Nanobody substitutions against a ferric uptake regulation protein

The target is a ferric uptake regulation protein from Nitrosomonadaceae, possibly just one domain of it. The site spans helices near the N-terminus and neighbouring strands and loops.

Target sequence: MERNTRQRNAILGVITEAGRPLSTQEILVEGQAAVPSLSIATVYRTLKDLITEGWIVPVKLPGEADRYELTKLGKHYHFKCSSCSKVFDIHERIKNNNLPAPADFIVESYDLILYGRCSECVPKPGGTEPGVAKHLV

Starting nanobody: EVQLVESGGGLVQPGGSLRLSCAASGYTDSIVFMGWYRQAPGKGREFVAAINRRGSTRYADSVKGRFTISRDNSKNTVYLQMNSLRAEDTAVYYCAAYDSYRGRFAYWGQGTQVTVSS

The predicted pose of the binder on its target:
């Protein structure tokens, strides 16, 4: 019981501090800093309980294992880094309705997933990558 | 804007009880859970307890079984009932609110002092 409470607090604490959706492996590694004996089985079991209790929600991306983030109200979107596989939140509200829809279609809803490189994975300016100099402005 | 005001702190003997209150003004649906943190002199802030909109609760190991968090949705107020207080519970207690739009605890109270001393 005290071990279960410590494990749950470690897992939820990791998710809270991350400020982005985390994979089960990321949760395990970070949670082991507080609870070295934390197992992947405990992570999965605990995540199920936290979802049921309304603390977290799964983030589903096409063809991806689920990520987990704190429960949020309101629409938000996600960015996946193709290099490191980390997922990030896009909190910006879209106020411009320039969605590419066929003429005379009414858009009722949409989802947005961006794929690219996060700031840690962007090549350094002046490295070996051709063409970087043309974007110095 | 959301503002949080704590009350109920004070001086109490070991084994005693206190009830903290956190009144929220400007409360919005973007606030998805609220909680309490504490900071003892010379230490960082540590988590104490939290409650979400469904009424589910979380506690730090050090306070579980002694502290009870609750909320009154009609008054936008969160309470922390602290029983069996110990000297190590002495700290400034802060109310905090998690804003789902900002993805963090965006709002903090000024804090209320709890002192457990014989």
């Amino acid at each position: 019981m005290e071990r279960n409470t410590r494990q749950r607090n470690a897992i939820l604490g990791v998710i809270t501090e991350a400020g982005r959706p985390l994979s089960t492996q990321e949760i395990l590694v970070e949670g082991q800093a507080a609870v070295p004996s934390l197992s992947i089985a405990t992570v999965y079991r605990t995540l199920k309980d936290l979802i049921t209790e309304g603390w977290i929600v799964p983030v589903k991306l096409p063809g991806e294992a689920d990520r987990y983030e704190l429960t949020k109200l309101g629409k938000h979107y996600h960015f996946k880094c193709s290099s490191c596989s980390k997922v990030f939140d896009i909190h910006e509200r879209i106020k411009n309705n320039n969605l590419p829809a066929p003429a005379d279609f009414i858009v009722e809803s949409y989802d947005l997933i961006l794929y690219g490189r996060c700031s840690e994975c962007v090549p350094k300016p002046g490295g070996t990558e051709p063409g970087v100099a043309k974007h110095l402005v | 804007e959301v503002q949080l005001v704590e009350s109920g702190g004070g001086l109490v003997q070991p084994g005693g009880s206190l009830r903290l209150s956190c009144a929220a003004s400007g409360y919005t649906d973007s606030i998805v859970f609220m909680g309490w943190y504490r900071q003892a002199p010379g230490k960082g802030r540590e988590f104490v307890a939290a409650i979400n909109r469904r009424g589910s609760t979380r506690y730090a190991d050090s306070v579980k079984g002694r502290f009870t968090i609750s909320r009154d949705n009609s008054k936008n107020t969160v309470y922390l009932q602290m029983n069996s207080l110990r000297a190590e519970d002495t700290a400034v207690y802060y109310c905090a609110a998690y804003d789902s739009y900002r993805g963090r605890f965006a709002y903090w109270g000024q804090g209320t002092q709890v002192t457990v001393s014989s």

Every structure here, and every gain, loss or tie in binding, is computed rather than measured. Numbering runs sequentially along each chain, without an antibody scheme. All substitutions are in the binder, and the starting design is the initial running best.

Put simply, V32N in CDR1 is predicted to leave the binder sticking to the target about as before. Valine rests against target Leu73. Asparagine keeps that contact and adds a hydrogen bond to the backbone of target Thr71, without clear benefit. The running best is unchanged.

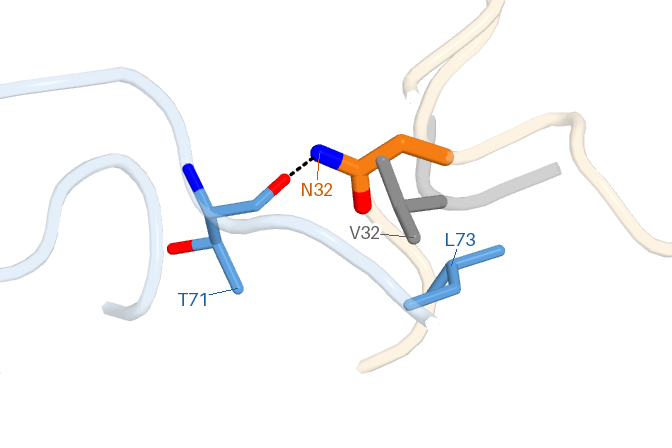
V32N beside target Thr71 and Leu73, with the old side chain gray, the new one orange and target residues blue. Here and below, any dashes link polar atoms that lie close in one sampled model; the discussion ignores those that don't recur across predictions.

G103F in CDR3 is expected to lower affinity sharply. The glycine only grazes target Gly19 and Lys72, and with phenylalanine the binder has no reliable placement. The ring may be too bulky, or the loop may need a conformation it disfavors. Glycine stays.

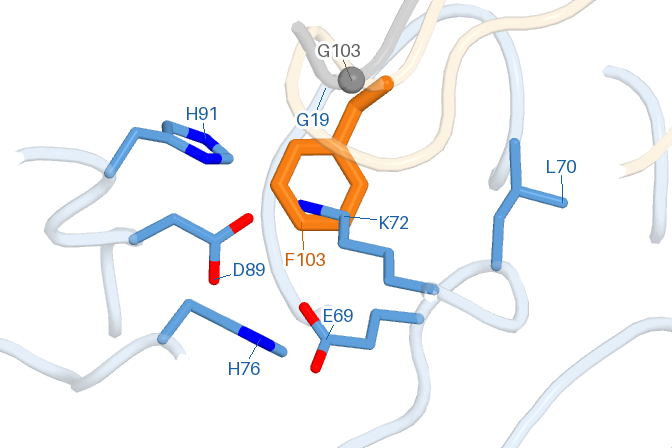
G103F laid onto the earlier pose, near target Gly19, Lys72, Asp89 and His91.

S100E in CDR3, compared with the running best, is predicted to enhance affinity. Serine lies against target Lys72 and hydrogen-bonds to the Leu73 backbone. Glutamate keeps both contacts, packs against Leu73, reaches the Gly74 backbone and bonds to Lys72 through its own main chain. A longer, acidic side chain plausibly suits this loop's backbone NH groups. Although binder Tyr101 loses its backbone bond to target His91, S100E is carried forward.

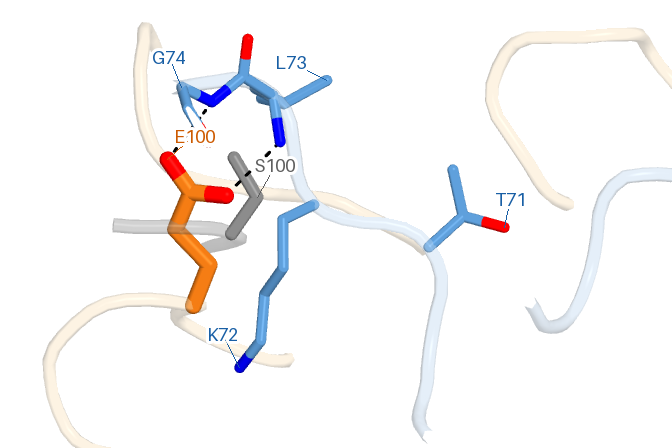
S100E beside target Lys72, Leu73 and Gly74.

For I51V/S56N in CDR2, the computed result is a loss of binding relative to the running best. Position 51 hardly meets target Trp55 with either side chain. Asn56 retains serine's hydrogen bond to the target Glu53 backbone but no longer packs against Trp55. That may be the cost, though the substitutions are not separated. Neither is kept.

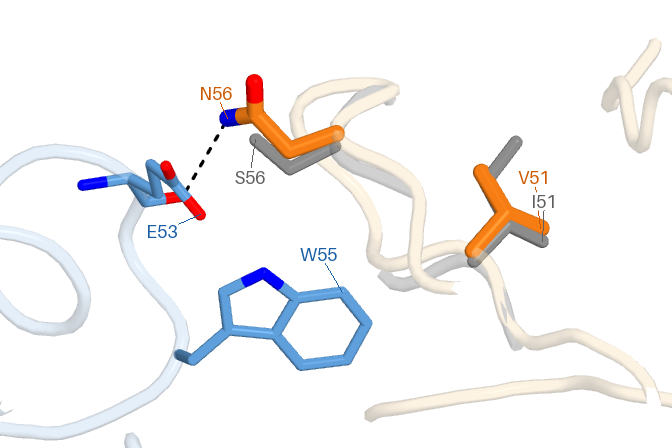
I51V/S56N beside target Glu53 and Trp55.

Put simply, I51M/F105W makes the modelled binder stick less tightly. Methionine, like isoleucine, only brushes target Trp55. In CDR3, Phe105 sits against target Thr16, whereas the larger tryptophan scarcely reaches it, suggesting a poorer fit. Binder Asn52 gains a bond to the target Gly54 backbone, but the pair is dropped.

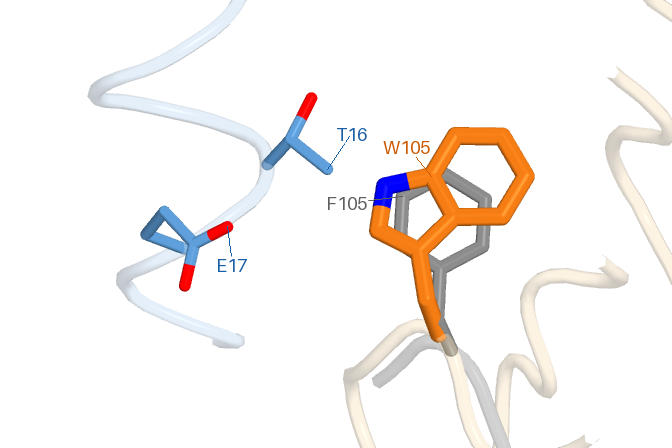
F105W beside target Thr16 and Glu17.

V32N, now in a binder carrying Glu100, is expected to raise affinity. Asparagine again adds a bond to the target Thr71 backbone and preserves the Leu73 contact. Binder Phe33 now meets Thr71 and binder Tyr101 recovers its bond to target His91, while Glu100 stops packing against Leu73. The earlier tie suggests that the benefit depends on context, perhaps on Glu100 holding the same target loop. V32N joins the running best.

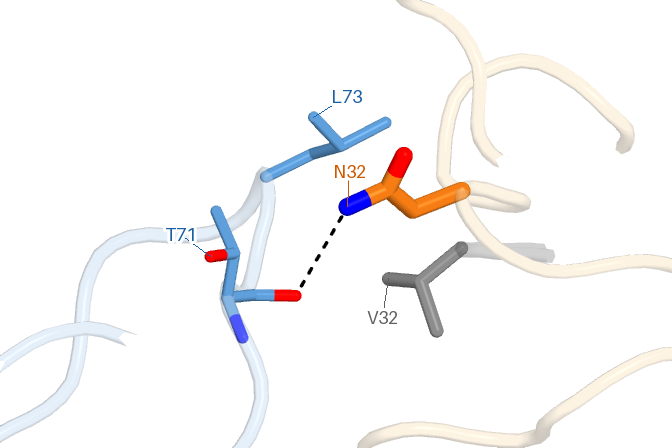
V32N beside target Thr71 and Leu73.

R54K in CDR2, compared with the running best, is predicted to preserve affinity. Arginine lies against target Gly54, while lysine finds no lasting partner, and the Tyr101 bond to target His91 disappears. These contacts seem to contribute little here. Arginine stays.

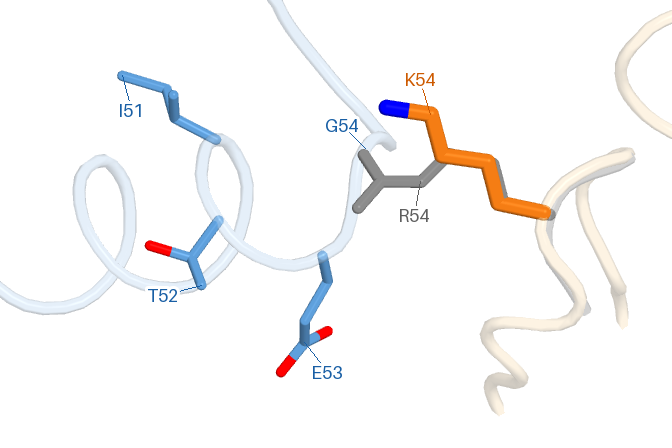
R54K near target Thr52, Glu53 and Gly54.

For Y98V in CDR3, the computed result is a large loss of binding. The tyrosine ring covers target Thr16 and Leu70, which the short valine hardly reaches, and binder Phe33 loses contact with target Thr71. A large side chain appears necessary to fill this space, and tyrosine is retained.

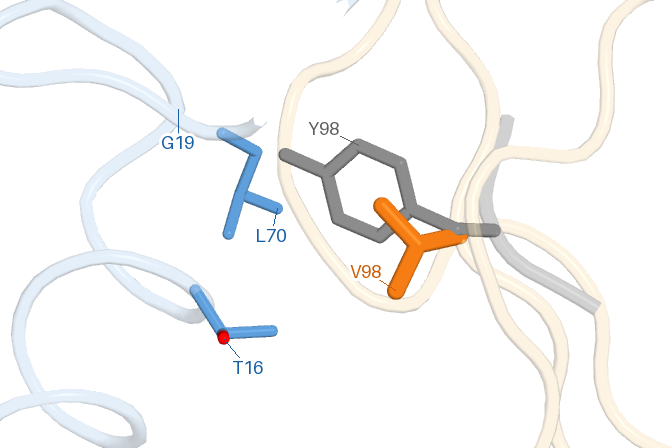
Y98V beside target Thr16, Gly19 and Leu70.

Put simply, N32I/E100S is predicted to loosen the binder's grip. Isoleucine packs against target Leu70 and Leu73 but cannot make asparagine's bond to the Thr71 backbone. Serine still touches target Lys72, without glutamate's bonds to Lys72, Leu73, Gly74 and His91. Binder Phe33, Ala50 and Tyr101 also lose contacts. Extra nonpolar packing apparently fails to replace the polar anchoring, and neither substitution is kept.

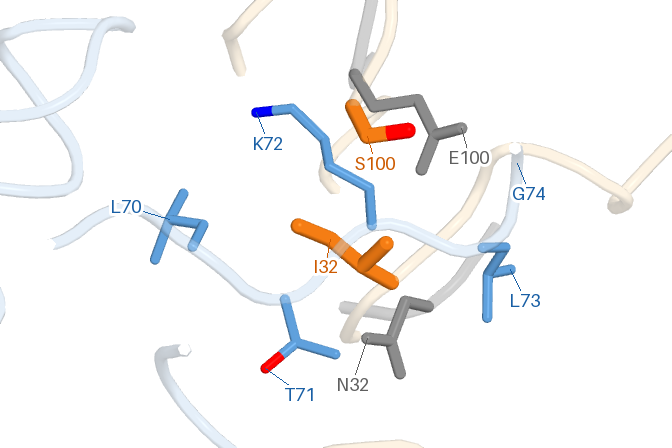
N32I/E100S along target Leu70 to Gly74.

S56K is expected to leave affinity intact. Lysine gives up serine's bond to the target Glu53 backbone but still lies against Glu53 and Trp55. This suggests that the packing matters more than the bond. The running best is unchanged.

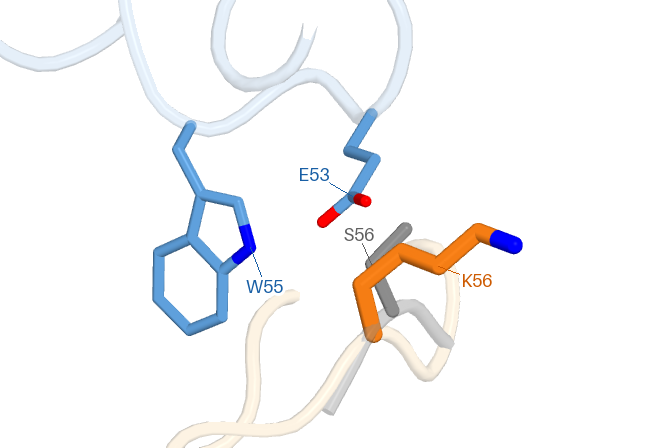
S56K beside target Glu53 and Trp55.

Y59H/G103N, compared with the running best, is predicted to enhance affinity. In CDR2, position 59 bonds to target Asn9 through its backbone with either side chain. Where Gly103 only skimmed the target, asparagine nestles against Gly19 and hydrogen-bonds to its backbone and to Lys72 and Asp89. A compact amide, both donor and acceptor, plausibly suits this polar spot better than phenylalanine. Binder Arg58 also gains a bond to the target Asn9 backbone and no longer sits near the like charge of target Arg8, while binder Tyr98 loses contact with target Thr16. Asn103 looks the likelier contributor but is not isolated, and both are carried forward.

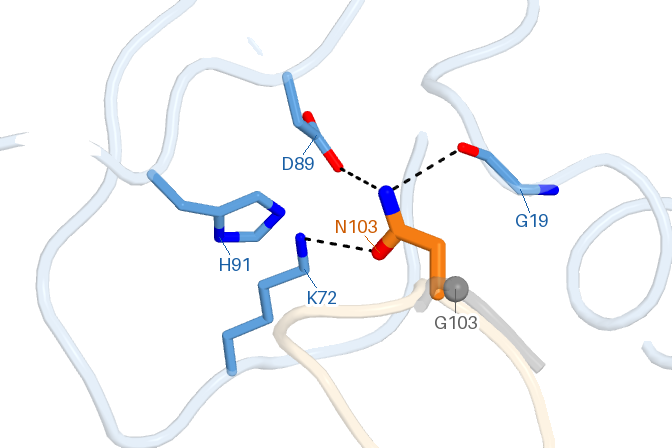
G103N among target Gly19, Lys72, Asp89 and His91.

For R54H/S56V, the computed result is a steep loss of binding. Beforehand, Arg54 bonds to the target Thr52 backbone and touches Gly54, while Ser56 engages target Glu53 and Trp55. The variant has no dependable binding pose. Both positions tolerate lysine, so a ring or a branched side chain may fit poorly, but the contacts cannot say which. The pair is dropped.

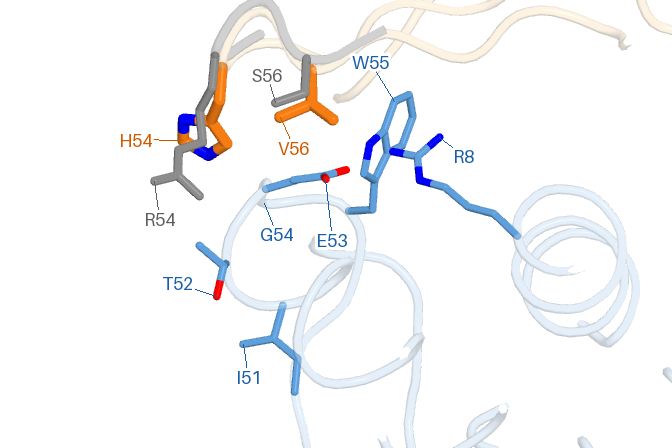
R54H/S56V laid onto the earlier pose, near target Thr52 to Trp55.

Put simply, D29G/F33P in CDR1 is predicted to make the binder stick far less tightly. Asp29 is marginal, just brushing target Leu73, but Phe33 spans target Trp55, Leu70 and Thr71. No convincing complex emerges. Losing that ring is a plausible cause, though glycine and proline could also reshape the loop. Neither is kept.

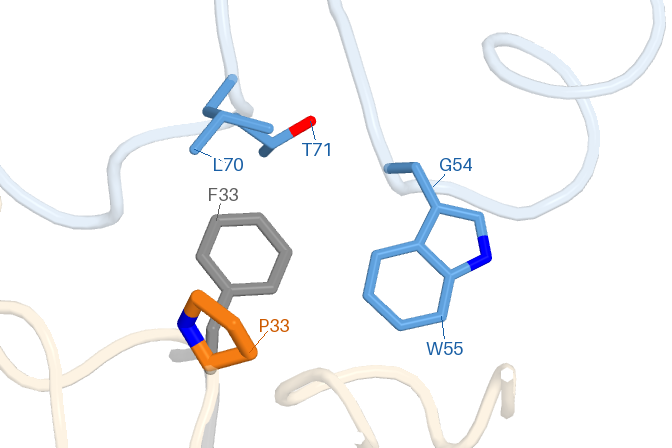
F33P laid onto the earlier pose, near target Trp55, Leu70 and Thr71.

E100S/N103S is expected to lower affinity greatly. Ser100 again keeps only its packing against target Lys72. Ser103 still touches target Gly19 and bonds to Lys72 and Asp89, but misses the Gly19 backbone. Shortening both side chains probably leaves CDR3 poorly anchored, so Glu100 and Asn103 stay.

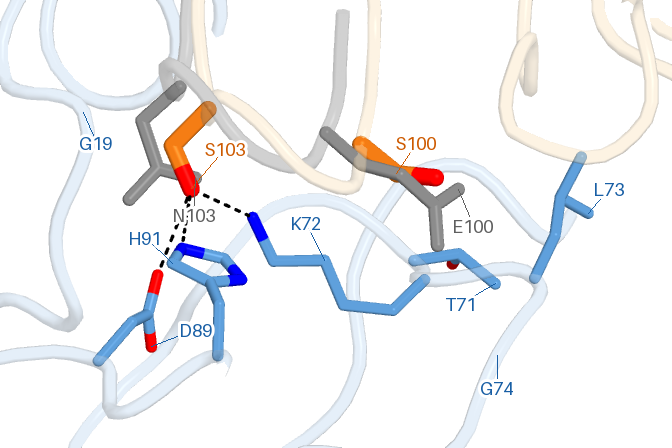
E100S/N103S near target Gly19, Lys72, Leu73, Gly74 and Asp89.

S56A/R58T in CDR2, compared with the running best, is predicted to enhance affinity. Alanine keeps the packing against target Glu53 and Trp55 without serine's hydrogen bond. Threonine still bonds to target Asn9 and touches Trp55, but gives up arginine's bond to the Asn9 backbone and its packing against Asn9 and Leu12. These thinner contacts do not explain the gain. Removing a flexible, positive side chain near target Arg8 might help, although that close approach was already gone. Both substitutions are carried forward.

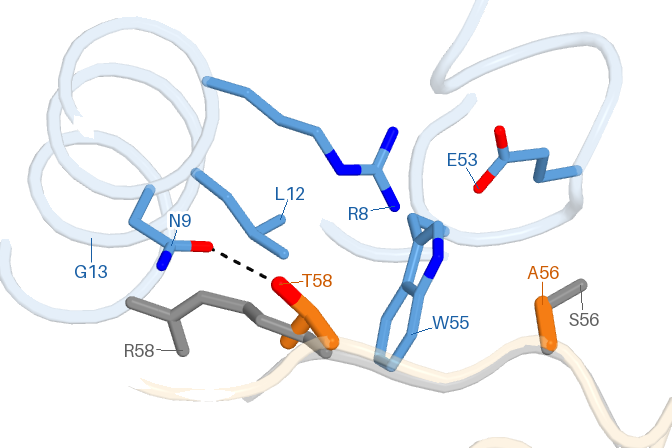
S56A/R58T near target Arg8, Asn9, Glu53 and Trp55.

For E100K, the computed result is a large loss of binding. Glutamate holds the backbone of target Leu73 and Gly74 beside Lys72, and with lysine no credible pose is found. Its side chain cannot accept those hydrogen bonds and may be repelled by Lys72. Glutamate stays.

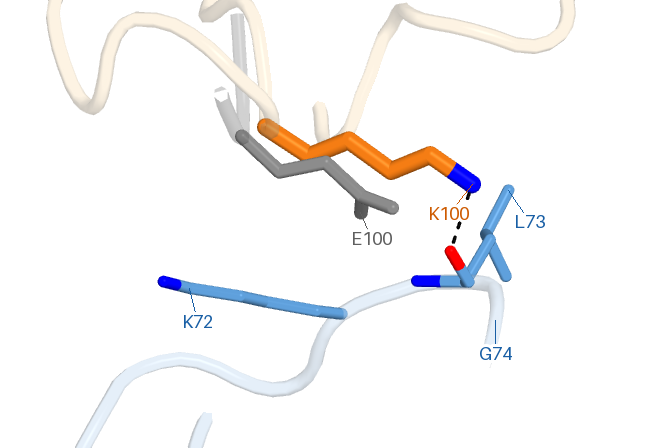
E100K near target Lys72, Leu73 and Gly74.

The best design overall carries V32N/S56A/R58T/Y59H/S100E/G103N. It is predicted to bind far better than the start, with a confidently modelled interface.

Final nanobody: EVQLVESGGGLVQPGGSLRLSCAASGYTDSINFMGWYRQAPGKGREFVAAINRRGATTHADSVKGRFTISRDNSKNTVYLQMNSLRAEDTAVYYCAAYDEYRNRFAYWGQGTQVTVSS

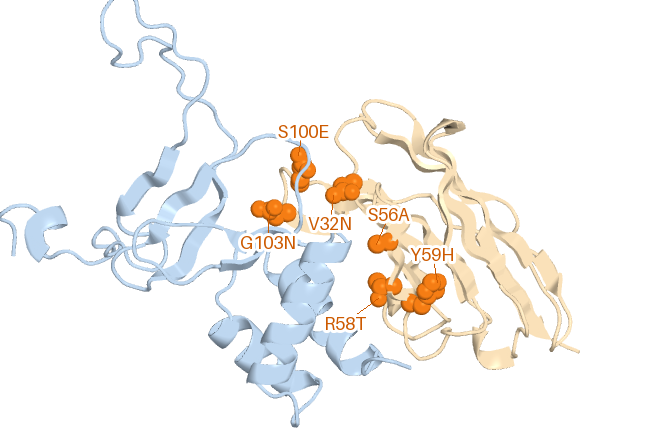
The final complex, with the target pale blue, the binder pale orange and side chains that differ from the start as orange spheres.

The predictions favor polar anchors around the target loop from Thr71 to Gly74: glutamate at binder position 100 and, alongside it, asparagine at 32. At 103 they favor a compact polar residue, with asparagine linking target Gly19, Lys72 and Asp89. They also favor keeping the binder's aromatic Phe33, Tyr98 and Phe105 over target Trp55, Leu70 and Thr16, although only Tyr98 is tested alone. In CDR2, alanine at 56 and threonine at 58 do well together, maintaining contact with target Trp55 and Asn9, while 54 tolerates arginine or lysine.

The predictions disfavor lysine or serine at 100, a bulky ring at 103 and a short side chain at 98. Proline at 33, tryptophan at 105, histidine at 54 and asparagine or valine at 56 appear only in losing pairs, so those warnings are less certain.